Reshaping a minibinder against Immunity protein 53

The target, bacterial Immunity protein 53 or one domain of it: MKNFQWLENWYESHHDGDWEHTYGIRIETIDNPGWKIEIDIAETKFENLEQIFCLIENNENDWHGIEIKNKKYTAVGDIKKLDFLIGKFRNIISTFSKKIIVAFEE

The starting minibinder, 75 residues long: MSEEEIFEKIKKKVEKLADDLGIKDQDERNYLLEQAIISFNVMDYPDPDETIDKAIEHVRENADEIIEQFKKRNQ

Predicted structure:
């Protein structure tokens, strides 16, 4: 499944008549140039995920940065990264959907 | 390298990182593991072993802030 279609399905699964009036998904261009995507995770089972901003910068045409803060996934990247940034969200959600208790038990 | 192998490598390295930092509380150690796994997923280096090492480095560099975040969550 393509990452954008996955994101549509993820939004549909959280659409309950109230959630979408307060929360949502924002995709916009930025002046770097590049993309910014913001995905609210409040009132989902993932709302307590946090990630200190992490920038990966290989060169001026190959970079991205991601943080999870204030119950929001915020990601930026170069002009070729929109699908990639959605994919990173998908991968994080997939990872923390799989028996998180087992992953954190030592 | 499989996802399970990646997680085992991350877990082993986080255990050593926690020991090096003198962090003994199991809930804090589990939170560091969570942060390392998220950091691995955020990063995109060609070599999975390099991505693991960079994720651990990121957690080490931000360890004080990471532990403070965990403590605030439990206040």
């Amino acid at each position: 499944m393509k990452n954008f279609q996955w994101l549509e399905n993820w939004y549909e699964s959280h659409h309950d008549g109230d959630w979408e009036h307060t929360y949502g998904i924002r995709i916009e261009t930025i002046d770097n140039p590049g993309w910014k995507i913001e995905i609210d995770i409040a009132e989902t089972k993932f709302e307590n995920l946090e990630q200190i901003f992490c920038l990966i910068e290989n060169n001026e045409n190959d970079w991205h940065g991601i943080e999870i803060k204030n119950k929001k996934y915020t990601a930026v990247g170069d002009i070729k990264k929109l699908d990639f940034l959605i994919g990173k969200f998908r991968n994080i959600i997939s990872t923390f959907s799989k028996k998180i208790i087992v992953a954190f038990e030592e | 390298m499989s996802e399970e192998e990646i997680f085992e490598k991350i877990k082993k390295k986080v255990e050593k990182l926690a020991d090096d930092l003198g962090i003994k509380d199991q809930d804090e150690r589990n939170y560091l593991l969570e942060q390392a796994i998220i950091s691995f997923n955020v990063m995109d280096y060609p070599d999975p072993d390099e991505t693991i090492d960079k994720a651990i480095e990121h957690v080490r560099e931000n360890a004080d802030e990471i532990i403070e975040q965990f403590k605030k969550r439990n206040q």

The binder's second helix lay against target Gln51, Cys54, Phe96 and Phe104. The following loop met target Ile56, Phe84 and Lys88, and the third helix covered target Ile52 and reached target Asn48 and Glu50. Every structure and binding outcome here was computed, and none was measured.

Each trial altered the best design so far, called the parent sequence, and only improvements were carried forward. Target residues are labelled as such; all others belong to the binder.

Trial 1 put K11N/S39Y on the binder, and predicted binding fell relative to the parent sequence. Ser39, in the second helix, had hydrogen-bonded to target Gln51. Tyrosine instead lay against target Gln51 and Cys54, while Val42, Met43 and His58 lost contacts there, suggesting crowding. Asn11 also lost a faint contact with target Glu105.

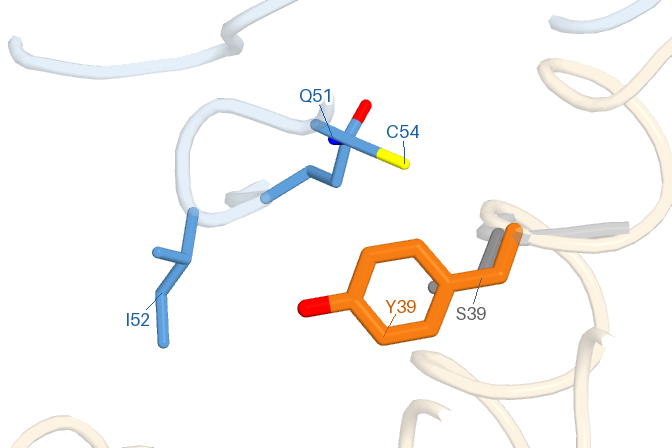
S39Y beside target Gln51, Ile52 and Cys54, with the old side chain gray, the new one orange and target residues blue. These views use one predicted model apiece and draw its polar contacts as dashes; only those that persist from model to model count as bonds in the text.

According to the prediction, the I38S/N41V/D44Q/H58Y variant of trial 2 bound about as well as the parent sequence. Val41 gained packing against target Asn91, Ile92 and Thr95, and Tyr58 against target Ile52. These gains may have offset the smaller side chain at 38 and the exchange of Asp44's salt bridge to target Lys88 for a hydrogen bond.

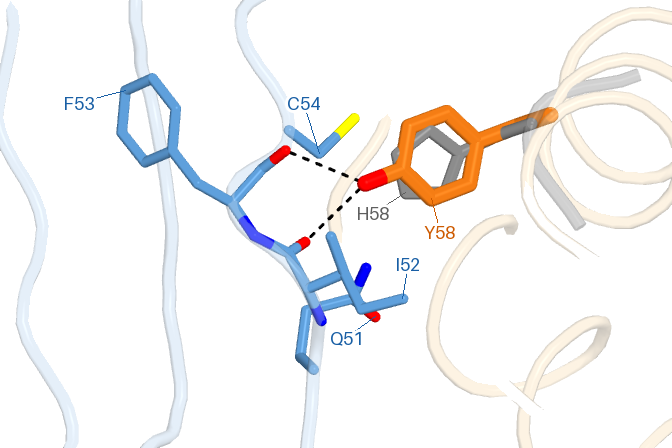
H58Y beside target Gln51, Ile52, Phe53 and Cys54.

Under Q35L/I37L, in trial 3, interaction was predicted to be strongly disfavoured. Leu35 could not replace glutamine's hydrogen bond to the backbone of target Glu50. Leu37, branched differently from isoleucine, lost contact with target Phe96. Either second-helix substitution could have been responsible.

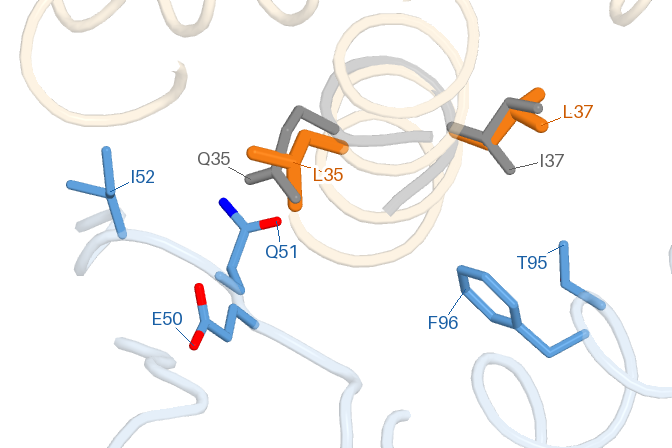
I37L and Q35L with target Glu50, Gln51 and Phe96.

With Y31F/E34L/E65K/Q69L installed in trial 4, the design was modelled as a far inferior binder. Removing Tyr31's hydroxyl erased a hydrogen bond to target Glu50, and Lys65 only grazed target Ile52. Both leucines found new packing, but Ile37 again parted from target Phe96, a possible link to the previous outcome.

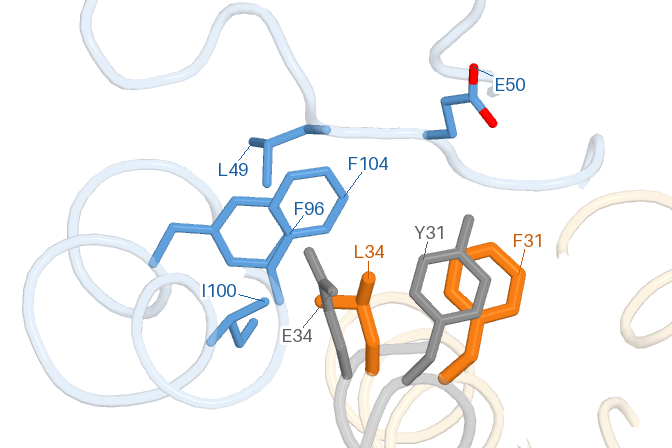
E34L and Y31F with target Glu50, Phe96, Ile100 and Phe104.

Trial 5 put L33F/E34K on the second helix, and predicted binding rose, making this the parent sequence. Phe33 retained leucine's contact with target Phe104, while Lys34 kept target Phe96 but left target Phe104. Phe7 now met target Phe104 too, and Asn30 bonded to the backbone of target Glu105. Aromatic packing and reduced negative charge plausibly suited the target's tail, which is hydrophobic with an acidic tip, though neither substitution was tested alone.

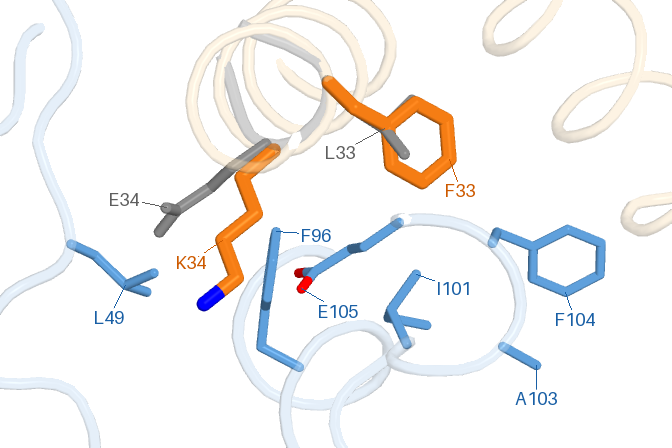
E34K and L33F with target Phe96, Phe104 and Glu105.

In trial 6, the prediction had I38T/D44Q binding worse than the parent sequence. Threonine, smaller and more polar than isoleucine, kept target Gln51 but lost target Phe96. In the loop, Gln44 stayed against target Phe84 without the salt bridge to target Lys88. Both losses may have mattered, with less new packing to compensate than in trial 2.

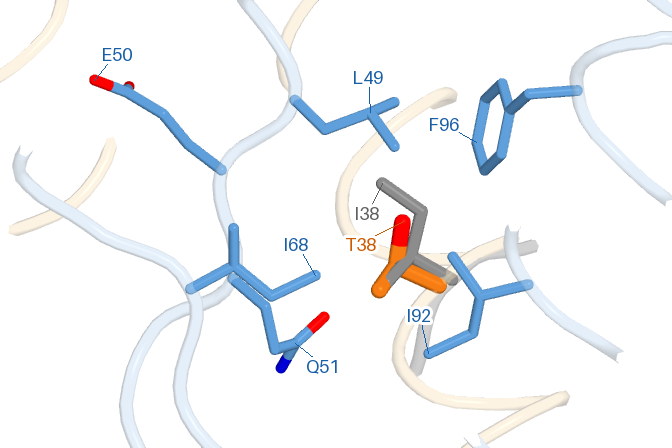
I38T with target Gln51, Ile68, Ile92 and Phe96.

Under F33L/Q35Y/E65R/I66K, in trial 7, the computed interaction was heavily disfavoured. The variant could not be placed reliably on the target, so its contacts were unknown. It had given up the ring at 33, replaced Gln35 beside target Glu50, and put positive charges where the third helix had covered hydrophobic target Ile52.

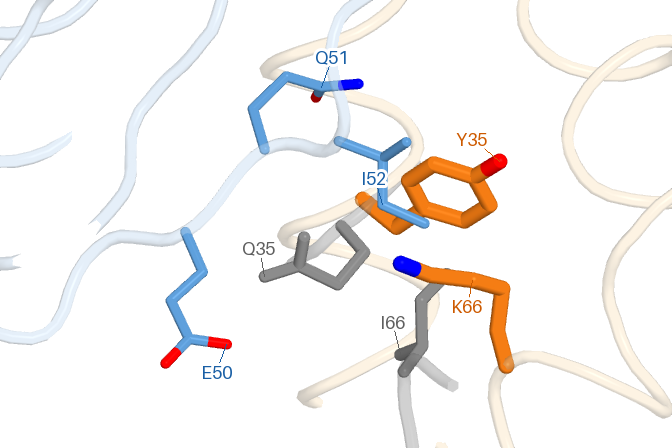
I66K and Q35Y with target Glu50, Gln51 and Ile52.

With E4V/Q35L installed in trial 8, the design was predicted to be a roughly equivalent binder. Val4, in the first helix, reached target Ile100, while Leu35 again lost the bond to target Glu50. This pointed toward I37L as the larger problem in trial 3, although new contacts with the tail could have masked a cost here.

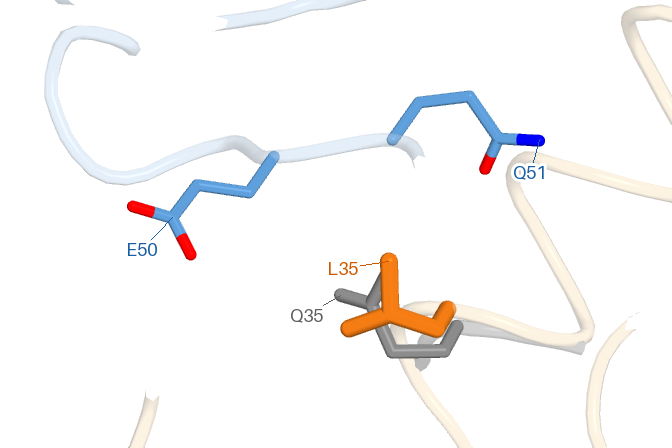
Q35L beside target Glu50 and Gln51.

Trial 9 introduced K11T/N41G, and predicted binding went down. The shorter Thr11 nearly lost lysine's contact with target Phe104. Gly41 preserved its backbone hydrogen bond to target Lys88, but Met43 and Asp44 lost their bonds to that residue. Glycine's flexibility may have loosened the end of the second helix.

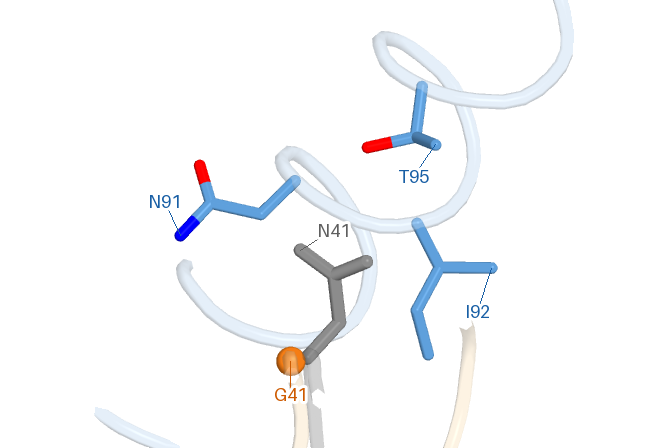
N41G beside target Asn91, Ile92 and Thr95.

According to the prediction, the I38Q/V42E/M43V/H58R variant of trial 10 bound far worse than the parent sequence. No dependable model of the complex emerged. Val42 and Met43 had together covered target Cys54, Ile56 and Ile66, so burying glutamate against this largely nonpolar surface was one plausible penalty among several.

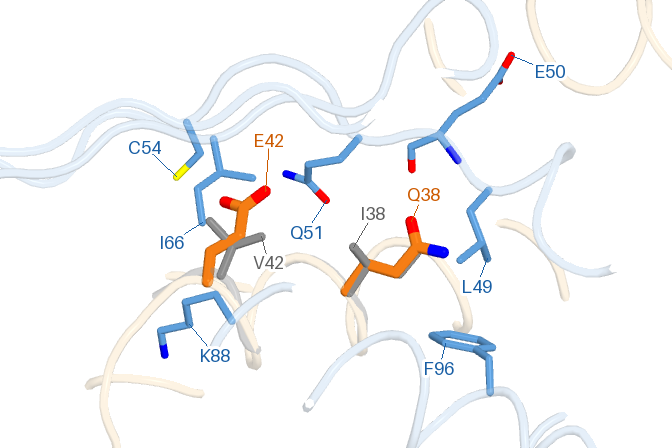
V42E and I38Q, laid onto the earlier design's pose, with target Gln51, Cys54, Ile66 and Phe96.

Under E3D/N41L, in trial 11, interaction was predicted to be favoured, and the variant became the parent sequence. Leu41 kept the backbone bond to target Lys88 and added packing against target Ile92 and Thr95, whereas position 3 remained peripheral. The added hydrophobic contact was therefore the likelier cause, though it was not isolated. The gain came despite the loss of Asp44's salt bridge.

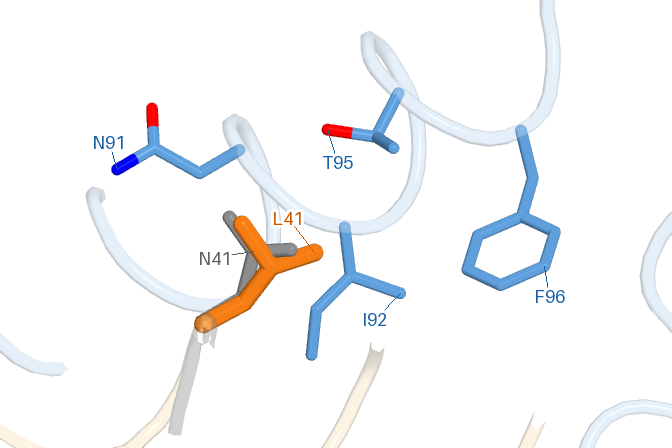
N41L beside target Asn91, Ile92, Thr95 and Phe96.

With Q26K/S39T installed in trial 12, the modelled binder was about equivalent to the parent sequence. Threonine, which shares serine's hydroxyl, kept a hydrogen bond to target Gln51. Lys26 merely brushed target Glu106, where glutamine had made no lasting contact.

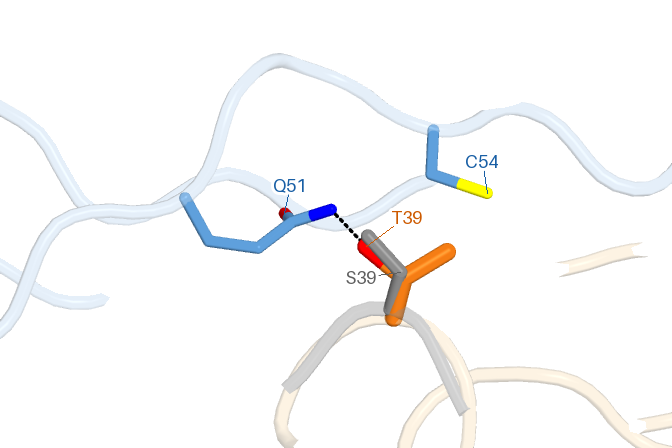
S39T beside target Gln51 and Cys54.

Trial 13 introduced Q35S/I38L/D44N/E65R, and predicted binding stayed essentially flat. Ser35 lost hydrogen bonds to the backbone of target Glu50 and Ile52. Leu38 preserved most of isoleucine's packing, however, while Asn44 still met target Phe84 and Arg65 target Ile52. Retained packing may explain the tolerance.

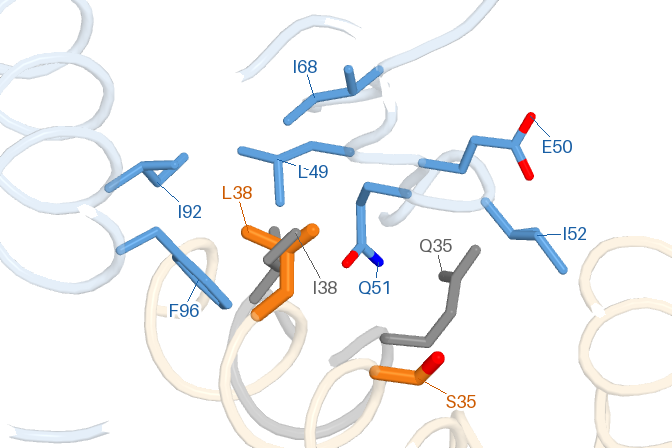
I38L and Q35S with target Glu50, Gln51, Ile92 and Phe96.

In trial 14, the prediction had K34R/I38S/D44S/E65F binding far worse than the parent sequence. Arg34 gained a salt bridge to target Glu105, Ser44 bonded to target Lys88, and Phe65 stayed on target Ile52. Ser38, however, lost target Leu49, Ile68 and Ile92. Emptying that hydrophobic pocket may have hurt, but I38S had been tolerated in trial 2, so its context probably mattered.

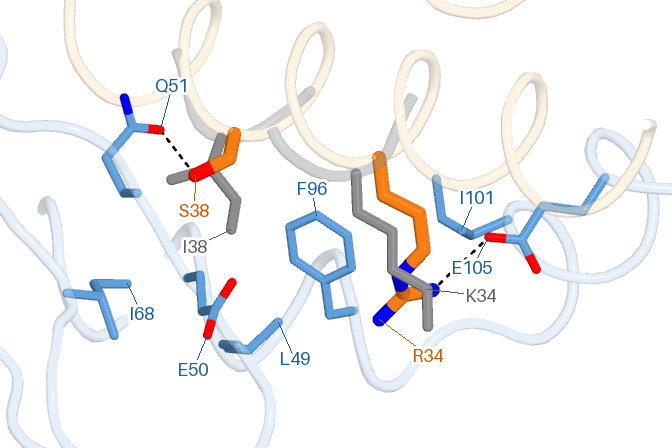
I38S and K34R with target Leu49, Ile68, Phe96 and Glu105.

Under D3E/Q26K/H58F/R73Q, in trial 15, the computed interaction was favoured, giving a new parent sequence. In the third helix, Phe58 traded histidine's hydrogen bonds for packing against target Ile52 while keeping target Cys54, and Gln73 replaced a salt bridge to target Glu50 with a hydrogen bond. Lys26 engaged target Glu105 and Glu106, and the restored Glu3 stayed peripheral. A nonpolar ring plausibly suited position 58, and Q26K had brought no clear gain in trial 12, but no single substitution could be credited.

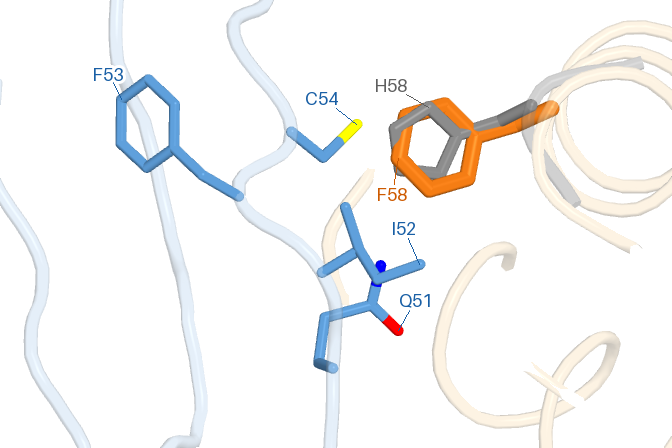
H58F beside target Gln51, Ile52, Phe53 and Cys54.

With E15K/I38L installed in trial 16, the design was expected to be a comparable binder. Leu38 added contacts with target Ile68 and Ile92, but Lys15, in the first helix, left target Phe104, and Ser39 lost its bonds to target Gln51. The changes may have cancelled out.

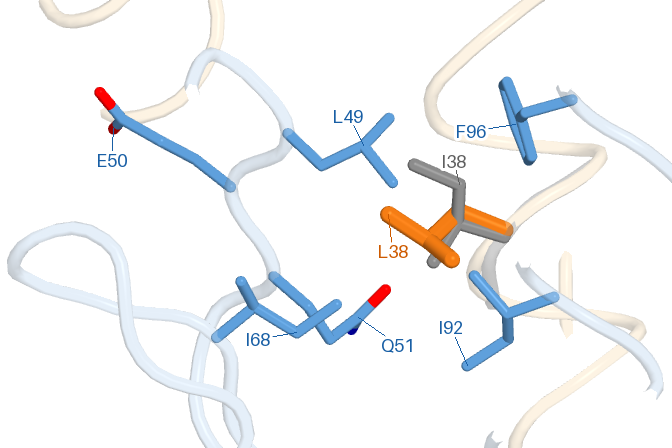
I38L with target Gln51, Ile68, Ile92 and Phe96.

The best design came from trial 15. It carried Q26K/L33F/E34K/N41L/H58F/R73Q and was predicted to bind far better than the start, with a confidently modelled interface.

Its sequence: MSEEEIFEKIKKKVEKLADDLGIKDKDERNYLFKQAIISFLVMDYPDPDETIDKAIEFVRENADEIIEQFKKQNQ

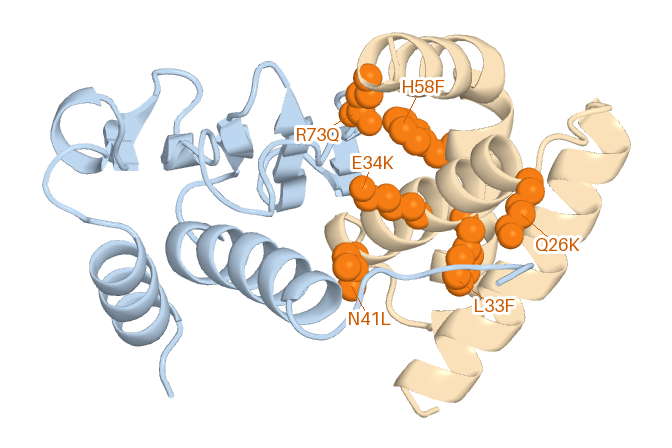
The final complex, with the target pale blue, the binder pale orange and side chains that differ from the start as orange spheres.

The predictions favoured a hydrophobic centre: Ile37 and either isoleucine or leucine at 38 against target Phe96, Leu41 against target Ile92 and Thr95, Val42 and Met43 around target Cys54, and Phe58 and Ile66 against target Ile52. Toward the target's tail, they favoured aromatic Phe33 together with Lys26 and Lys34. A small hydroxyl side chain suited position 39, and neutral, polar glutamine served at 73, while Gln35's hydrogen bonds and Asp44's salt bridge appeared dispensable. Because substitutions came in groups, the cautions remained inferences: the predictions argued against bulk at 39, glycine at 41, charge at 42 or 66, a polar residue at 38 without compensating packing, and changes that drew position 37 away from target Phe96.